# Design review: an antibody Fv against the MGMT family protein of Brooklawnia cerclae

The target was an MGMT family protein from Brooklawnia cerclae.

Target sequence: MLTMDDLVSRVRTAVSAIPTGTIATYGDVAELVGCHARQVGRIMAAEGADLPWWRVTNVRGELPAHLLPAARARWDDEGIPFVPDAPGARIASCRADPSAWVARLPREFPTGG

Starting Fv, numbered sequentially along each chain: VH: EVKLLESGPGLVQPSQTLSLTCTVSGFSLTDYGVSWVRQPPGKGLEWIAAIDHDGDKYYNSALKSRLSINRDTSKSQVFLKMNSLQTEDTAIYFCTRLSRMKALGYWGPGTMVTVSS VL: DIQMTQSPPSLSASLGDKVTITCQASQDIELYLAWYQQKPGKAPRQLIRYAFLLNLGTPSRFSGSGSGRDFSFSISNVASEDIASYYCLQSKKLYTFGAGTKLEIK

Computed backbone of the complex, before any changes:
């Protein structure tokens, strides 16, 4: 059974392990951690400022509008493709490879509390 | 809540065409695909076909010439067609949700198809 | 096409034993391997994904290891509820199940 602290710890671990230059969706993180995409979204909004948040988007590669200027700078730095003025990255060409992502995880998720 | 439900004819004669429907709820077919897996009585699992969230289709190589998979995203349905049925095609047919990470994590209860004259 | 060789085809264990099932892929599948449990008359249940990552609700006495071509699945402290058939699934290139392993408690 996951506590909320355990869930936050799992999400932080999974997001921190997303390979540079790649993007995962909220649903991808949720699948890896064992929760729902909405829970990932809430955790990212509340606790995600120190994580590589620009690597976590919706299924269309999009982030909230107020984050886009900062996200585009980070995407440019990492070689993540995007169309100028589009609301997101071109996720189809930079989706995180599950095998490479999982290889960067600890064997067991840490507990939060 | 994620649910998948198979429906089909139950009993079919050899040489006829099998038509199966997987009706899904709790997710959109534009977000997740569906895969079909069968299991002959007393035997193991065999993956047979999939259609992903983009509508791209994949088939088991040994069965490909007899298979067709399609979807109707507005009705939340996926259809499997198998031509030229043989008695060896007798099996429980499952549909299962295919994630973008290639996981088969949610399964229907399965539907039995018997191919017999 | 990728073939999966799963062994053994059946196992008999006493309660509390540790059992191990193996799968070997015909080519490198990285970590694209999952383990499924199926009880009679039921749909399969995914226990482990990406060779070692336990699904939510999978008891910690289940474990997986391996990468590339050789993979292992173990149950420590086998319980009566573990009576089932177990299957590996590769997902690197299309999908291929292993032939399965039937676990019985003696």
């Amino acid at each position: 059974m996951l506590t909320m602290d355990d869930l936050v710890s799992r999400v932080r671990t999974a997001v921190s392990a997303i390979p540079t230059g790649t993007i995962a969706t909220y649903g991808d993180v949720a699948e890896l951690v064992g929760c729902h995409a909405r829970q990932v979204g809430r955790i990212m909004a509340a606790e995600g400022a120190d994580l590589p948040w620009w690597r976590v988007t919706n299924v269309r590669g999009e982030l909230p509008a107020h984050l886009l200027p900062a996200a585009r700078a980070r995407w440019d730095d990492e070689g993540i493709p995007f169309v100028p003025d589009a609301p997101g990255a071109r996720i189809a060409s930079c989706r995180a490879d599950p095998s490479a992502w999982v290889a960067r995880l600890p064997r067991e998720f840490p507990t939060g509390g | 809540e994620v649910k998948l439900l198979e429906s089909g004819p139950g009993l079919v004669q050899p040489s006829q065409t099998l038509s199966l429907t997987c009706t899904v709820s709790g997710f959109s077919l534009t977000d997740y695909g569906v895969s079909w897996v069968r299991q002959p009585p007393g035997k193991g699992l065999e993956w047979i076909a999939a259609i992903d969230h983009d509508g791209d289709k994949y088939y088991n190589s040994a069965l490909k010439s007899r298979l067709s998979i399609n979807r109707d995203t507005s009705k939340s349905q996926v259809f499997l067609k198998m031509n030229s049925l043989q008695t060896e095609d007798t099996a429980i047919y499952f549909c299962t949700r295919l994630s973008r990470m290639k996981a088969l994590g949610y399964w229907g209860p399965g539907t039995m198809v018997t191919v017999s004259s | 096409d990728i073939q999966m060789t799963q062994s053994p085809p059946s196992l008999s264990a006493s309660l509390g034993d540790k059992v191990t099932i193996t799968c070997q892929a015909s080519q490198d599948i990285e970590l694209y391997l999952a383990w499924y449990q199926q009880k009679p008359g039921k749909a399969p249940r995914q226990l482990i994904r990406y060779a070692f990552l336990l699904n939510l609700g999978t008891p910690s006495r289940f474990s997986g290891s391996g990468s590339g071509r050789d993979f292992s699945f173990s149950i420590s402290n086998v319980a009566s509820e573990d009576i089932a058939s177990y299957y590996c699934l590769q997902s690197k290139k299309l999908y291929t199940f292993g032939a399965g392993t039937k676990l019985e408690i003696k």

Every structure and every effect on binding described here came from computation, and none was measured.

## Step 1: heavy-chain aspartate 52 to tryptophan

Swapping heavy-chain aspartate 52 to tryptophan improved predicted binding, and the variant became the parent sequence, the base for further swaps. Neither the small acid nor the large aromatic ring kept a steady contact with the target from this CDR-H2 position, so the contacts did not explain the gain.

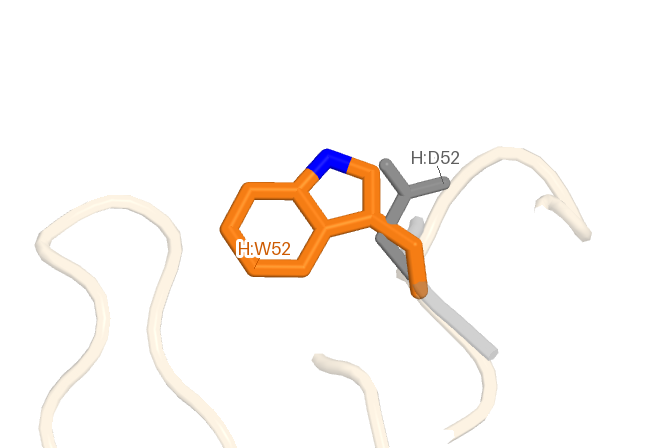
Heavy-chain aspartate 52 (gray) to tryptophan (orange), with no target residue, otherwise shown in blue, near enough to draw. Each close-up shows one of several predicted models, with close polar atoms joined by dashes; the text counts only contacts that most of the models share.

## Step 2: light-chain leucine 53 to tyrosine

The calculation strongly disfavored light-chain leucine 53 to tyrosine, and the parent sequence stood. In CDR-L2, the leucine had rested against target Leu105. Tyrosine instead hydrogen-bonded to the backbone of target Val102 and Pro106 and lay against Val102, Phe109 and Thr111. The Fv shifted, gaining a salt bridge from heavy-chain Arg97 to target Glu31 but separating light-chain Leu31 from target Val102 and light-chain Tyr50 from target Leu32. Accommodating the ring may have cost more in nonpolar packing than the new bonds returned.

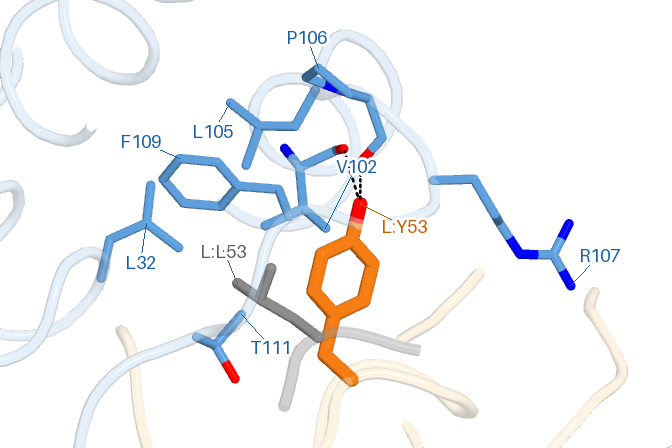
Light-chain leucine 53 to tyrosine, with target Val102, Leu105, Pro106, Phe109 and Thr111.

## Step 3: light-chain leucine 31 to phenylalanine

Computed binding went down sharply with light-chain leucine 31 to phenylalanine, so the swap was dropped. This CDR-L1 residue kept its backbone hydrogen bond to target Ser99 and its contacts with Val102 and Ala103, and the ring also reached target Arg107. No lost contact accounted for the decline, though a rigid ring may have fitted the helix surface less comfortably than leucine.

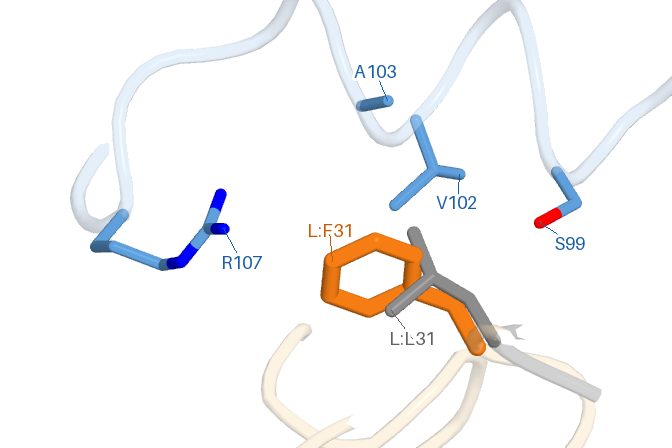
Light-chain leucine 31 to phenylalanine, beside target Ser99, Val102, Ala103 and Arg107.

## Step 4: light-chain glutamate 30 to serine

Light-chain glutamate 30 to serine made the Fv far less likely to bind, by the model, and was not kept. The CDR-L1 glutamate had leaned on target Ser99 and hydrogen-bonded to it, despite lying near the like charge of target Asp97. With serine, the Fv could not be placed reliably. The longer side chain's reach to target Ser99 probably mattered more than relief from repulsion.

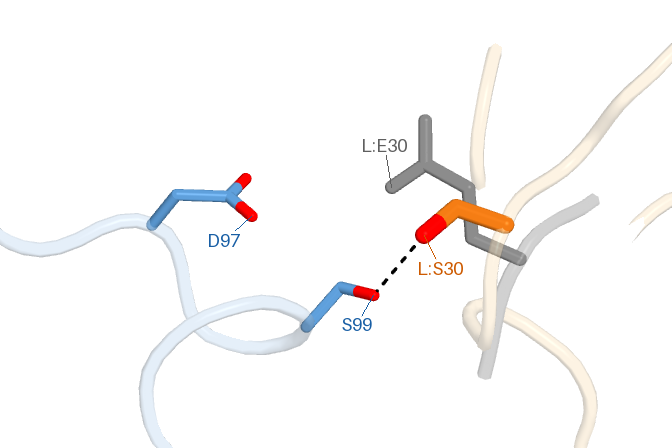
Light-chain glutamate 30 to serine, with target Asp97 and Ser99.

## Step 5: light-chain tyrosine 32 to arginine

Light-chain tyrosine 32 to arginine underperformed the parent sequence by a wide margin in silico and was discarded. The CDR-L1 tyrosine had hydrogen-bonded to target Asp97 while covering Pro98 and Ser99 at the start of a helix. Arginine can in principle pair with aspartate, but no dependable complex emerged, suggesting that the site relied on tyrosine's shape and hydroxyl placement.

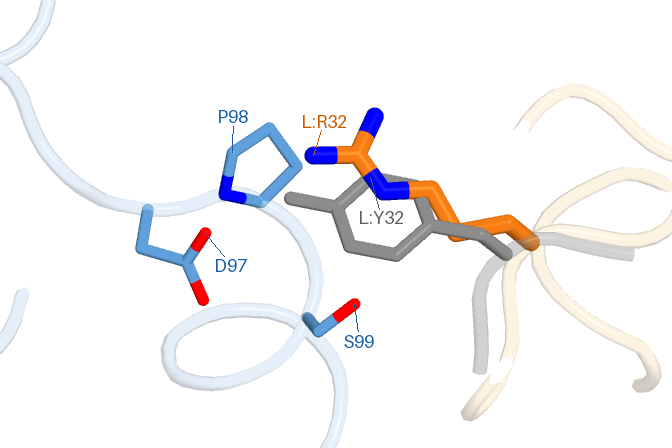
Light-chain tyrosine 32 to arginine, near target Asp97, Pro98 and Ser99.

## Step 6: heavy-chain methionine 101 to phenylalanine

Predicted binding was greatly reduced by heavy-chain methionine 101 to phenylalanine, and methionine stayed. From CDR-H3, it had nestled among target Asp28, Glu31, Leu32, Pro98 and Trp101. Phenylalanine touched the same residues and added Val102, but the Fv moved. Although new contacts formed elsewhere, heavy-chain Arg100 left target Val59, and light-chain Glu30 lost its hydrogen bond to target Ser99. The stiff ring apparently could not settle where the flexible chain had.

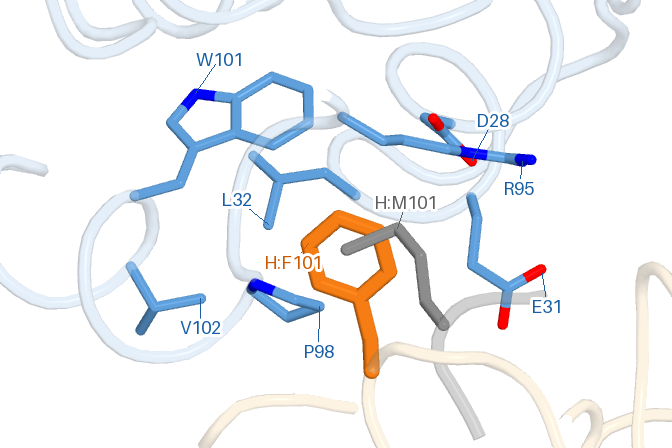
Heavy-chain methionine 101 to phenylalanine, among target Asp28, Glu31, Leu32, Pro98, Trp101 and Val102.

## Step 7: light-chain tyrosine 50 to glutamate

Light-chain tyrosine 50 to glutamate was disfavored by the calculation and set aside. The CDR-L2 ring had covered a nonpolar patch formed by target Leu32, Pro98 and Val102, whereas glutamate reached only Val102. Neighboring light-chain Arg49 gained a salt bridge with target Glu31 but lost its hydrogen bond to that residue's backbone. Replacing a broad aromatic surface with a charge was the likely cost.

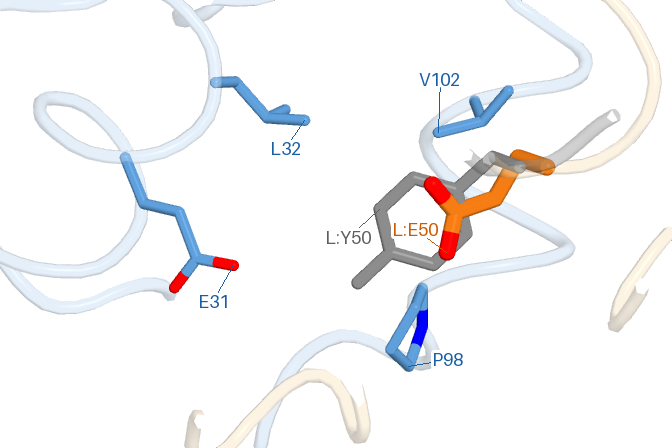
Light-chain tyrosine 50 to glutamate, with target Glu31, Leu32, Pro98 and Val102.

## Step 8: light-chain tyrosine 32 to histidine

With light-chain tyrosine 32 to histidine, computed binding fell steeply, leaving the parent sequence in place. The model found no trustworthy arrangement of the complex. Although histidine is aromatic and can form hydrogen bonds, it was probably too short to reach target Asp97 while covering Pro98 and Ser99. As with arginine, offering only part of tyrosine's chemistry seemed insufficient.

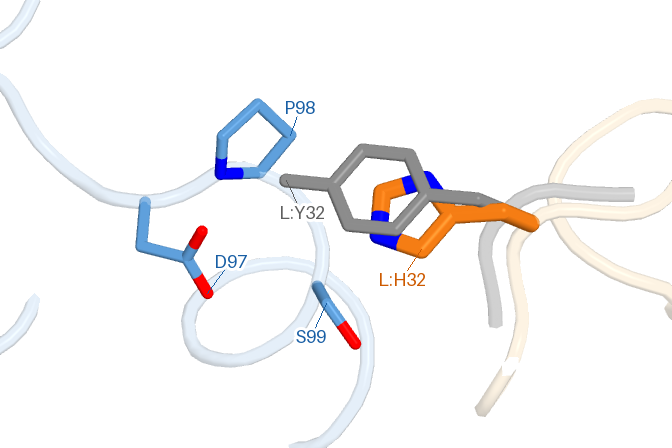
Light-chain tyrosine 32 to histidine, beside target Asp97, Pro98 and Ser99.

## Step 9: heavy-chain alanine 103 to threonine

Heavy-chain alanine 103 to threonine outperformed the parent sequence in silico and was carried forward alongside heavy-chain Trp52. The CDR-H3 alanine had only grazed target Glu31, while threonine formed a hydrogen bond with it. The somewhat larger side chain plausibly helped by engaging a residue at the limit of alanine's reach without disturbing other contacts.

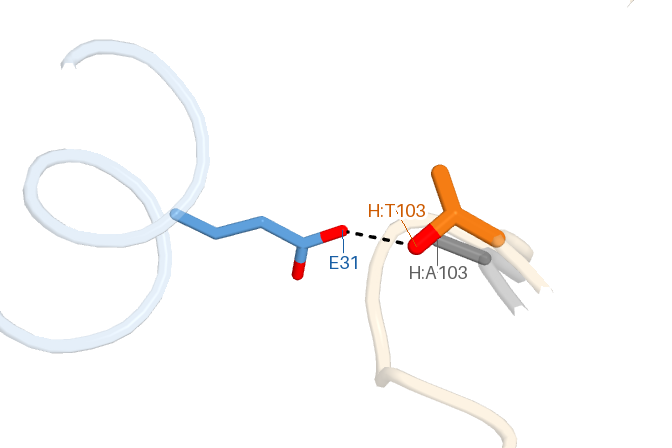
Heavy-chain alanine 103 to threonine, next to target Glu31.

## Step 10: light-chain leucine 31 to proline

By the model, light-chain leucine 31 to proline left the Fv much less likely to bind, so leucine was retained. Its backbone had hydrogen-bonded to target Ser99, and it had touched Ser99, Val102 and Ala103. Proline, which lacks a backbone amide hydrogen, lost the bond and touched only Ser99. The Fv also shifted, and heavy-chain Ser99 lost its hydrogen bond to target Glu31. Together with the phenylalanine result, this suggested that both backbone chemistry and side-chain shape mattered here.

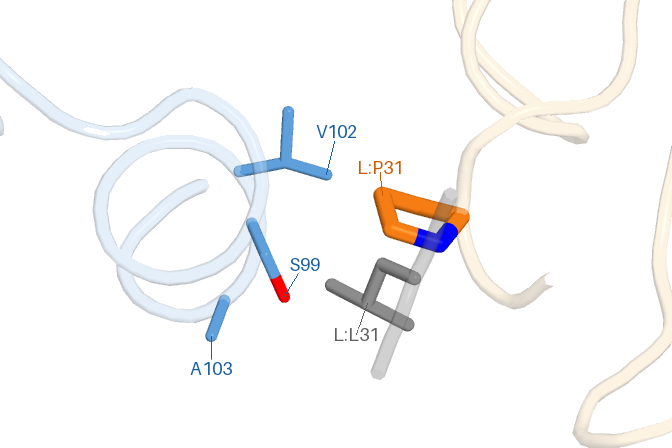
Light-chain leucine 31 to proline, with target Ser99, Val102 and Ala103.

## Step 11: light-chain glutamate 30 to leucine

Light-chain glutamate 30 to leucine reduced predicted binding and was not adopted. Leucine removed the like charge near target Asp97 and still lay against target Ser99, but could not hydrogen-bond to it. The penalty was milder than with serine, consistent with side-chain contact and the hydrogen bond each contributing.

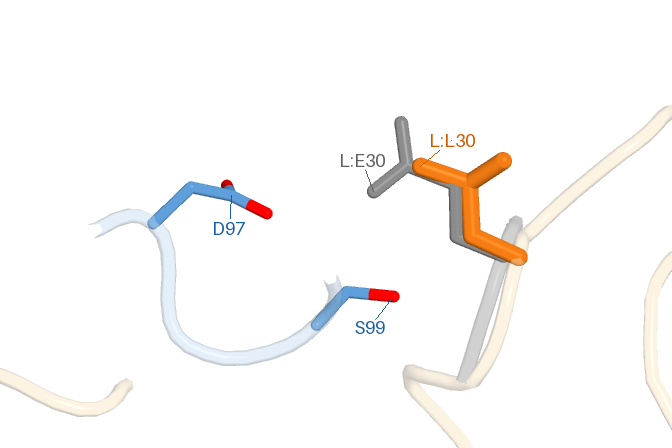
Light-chain glutamate 30 to leucine, near target Asp97 and Ser99.

## Step 12: heavy-chain threonine 103 to leucine

Predicted binding was essentially unchanged by heavy-chain threonine 103 to leucine, and the parent sequence kept threonine. Leucine rested against target Glu31 in place of the hydrogen bond, and light-chain Arg49 lost its bond to the backbone of that glutamate. The tie suggested that threonine's advantage over alanine lay in fuller contact with target Glu31, which did not have to be polar.

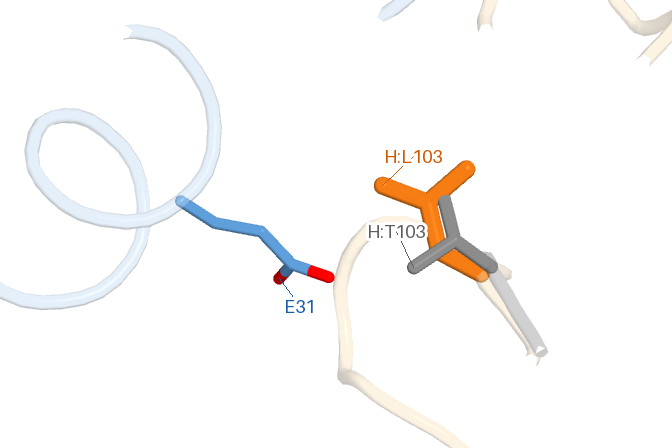
Heavy-chain threonine 103 to leucine, beside target Glu31.

## Step 13: heavy-chain methionine 101 to glutamine

Heavy-chain methionine 101 to glutamine was heavily disfavored by the calculation and dropped. Glutamine hydrogen-bonded to the backbone of target Asp28 and stayed against Glu31 and Pro98, but gave up methionine's packing with Asp28 and Trp101. Heavy-chain Arg100 again parted from target Val59. Since glutamine is similar in length and also flexible, its polarity was the probable problem.

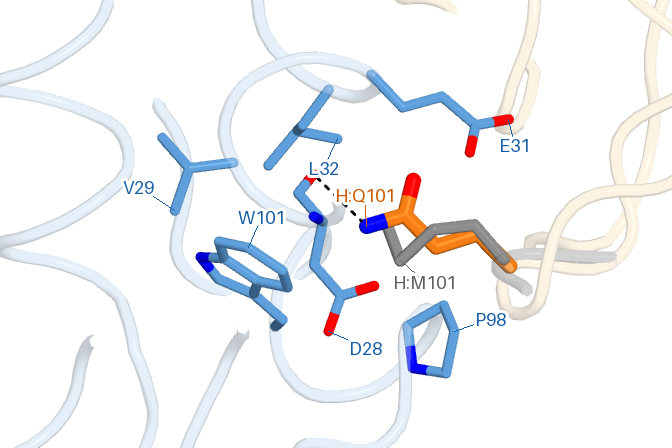
Heavy-chain methionine 101 to glutamine, among target Asp28, Glu31, Pro98 and Trp101.

## Step 14: heavy-chain serine 99 to arginine

Computed binding dropped far below that of the parent sequence with heavy-chain serine 99 to arginine, and serine remained. This CDR-H3 residue had hydrogen-bonded to target Glu31. Arginine offered a complementary charge, yet the position of the Fv became uncertain. There may have been too little room for so long a side chain.

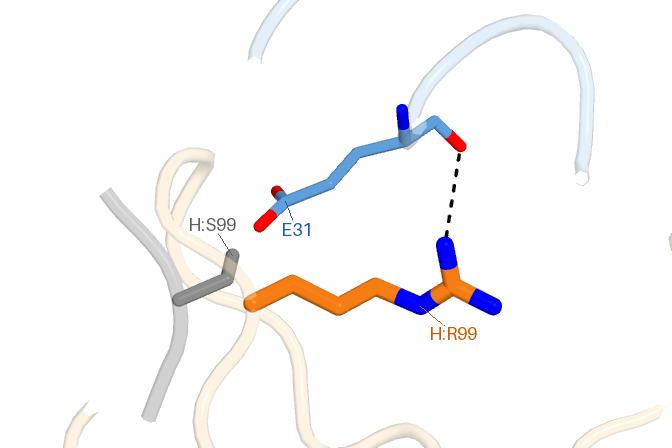
Heavy-chain serine 99 to arginine, with target Glu31.

## Step 15: heavy-chain serine 99 to glutamine

In silico, heavy-chain serine 99 to glutamine underperformed severely and was rejected. Glutamine could in principle have replaced serine's hydrogen bond to target Glu31, but it yielded no convincing bound structure. That a neutral and a charged replacement fared alike pointed toward size as the constraint.

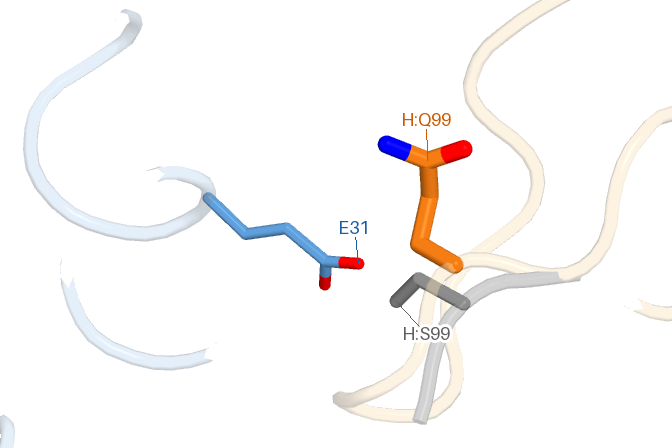
Heavy-chain serine 99 to glutamine, near target Glu31.

## Step 16: light-chain phenylalanine 52 to tyrosine

Light-chain phenylalanine 52 to tyrosine made binding less likely, by the model, and the parent sequence held. The CDR-L2 ring still lay against target Val102 and Arg107, and tyrosine added a hydrogen bond to the Val102 backbone. Further contacts appeared elsewhere, so the contacts did not explain the decline. Stripping water from the hydroxyl may have cost more than its bond repaid.

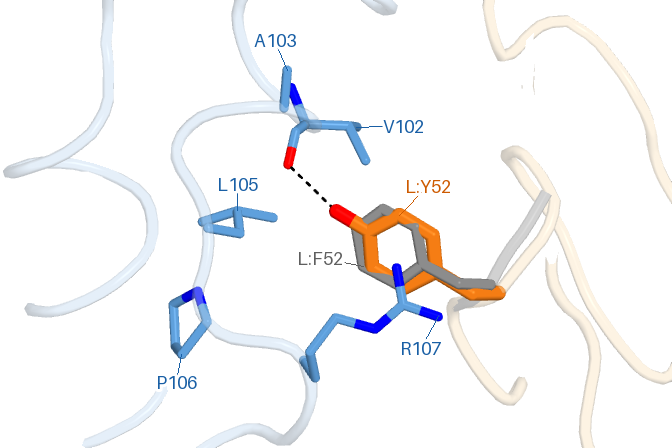
Light-chain phenylalanine 52 to tyrosine, with target Val102, Ala103, Leu105, Pro106 and Arg107.

## Step 17: heavy-chain methionine 101 to tyrosine

Heavy-chain methionine 101 to tyrosine brought a large reduction in predicted binding and was not kept. Methionine had fitted among target Asp28, Glu31, Pro98 and Trp101, whereas tyrosine left the complex without a reliable structure. It combined bulk and polarity, the liabilities inferred from phenylalanine and glutamine.

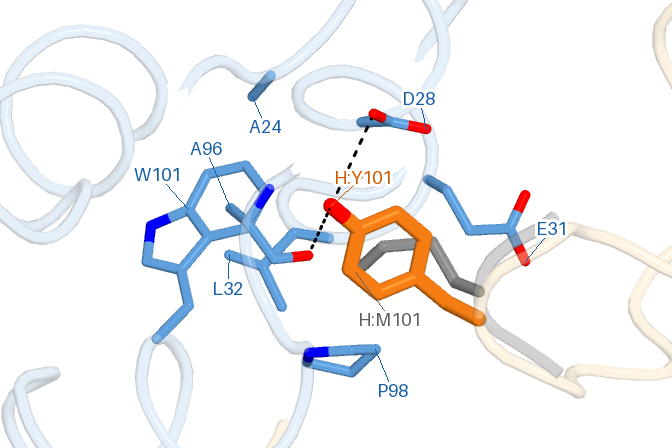
Heavy-chain methionine 101 to tyrosine, among target Asp28, Glu31, Leu32, Pro98 and Trp101.

## Heavy-chain aspartate 52 to tryptophan with alanine 103 to threonine

The best design was the parent sequence established in step 9, carrying heavy-chain Trp52 and Thr103. It far outperformed the starting Fv in silico, and its interface was predicted with confidence.

Final Fv: VH: EVKLLESGPGLVQPSQTLSLTCTVSGFSLTDYGVSWVRQPPGKGLEWIAAIWHDGDKYYNSALKSRLSINRDTSKSQVFLKMNSLQTEDTAIYFCTRLSRMKTLGYWGPGTMVTVSS VL: DIQMTQSPPSLSASLGDKVTITCQASQDIELYLAWYQQKPGKAPRQLIRYAFLLNLGTPSRFSGSGSGRDFSFSISNVASEDIASYYCLQSKKLYTFGAGTKLEIK

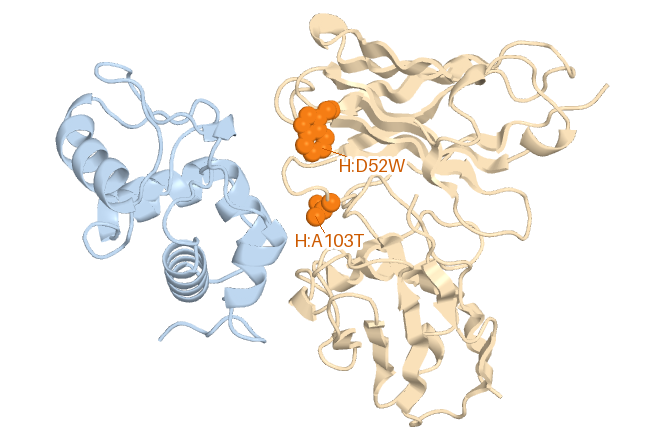
The whole final complex, with the target in pale blue, the Fv in pale orange, and heavy-chain Trp52 and Thr103 as orange spheres.

## What the predictions favored against this target

On the heavy chain, the predictions favored a CDR-H3 fitted closely around target Glu31. That meant a small hydrogen-bonding serine at position 99, a flexible, nonpolar methionine at 101 reaching target Pro98 and Trp101, and a side chain at 103 large enough to engage the glutamate, with threonine and leucine serving about equally. Tryptophan was preferred to aspartate at heavy-chain 52, for no evident interface reason.

On the light chain, they favored the starting residues at every position tested. Glu30 and Tyr32 supplied hydrogen bonds to target Ser99 and Asp97, respectively. Light-chain Leu31, Tyr50 and Phe52 surrounded target Val102 with aliphatic and aromatic surface, and light-chain Leu53 met target Phe109.

The predictions argued against long side chains at heavy-chain 99 and against rings or a polar amide at heavy-chain 101. On the light chain, they disfavored giving up Glu30 or Tyr32, aromatic rings at 31 or 53, proline at 31, an acid at 50 and an added hydroxyl at 52. An extra hydrogen bond or a seemingly better charge match was a poor guide to computed binding, especially when it came at the expense of existing packing.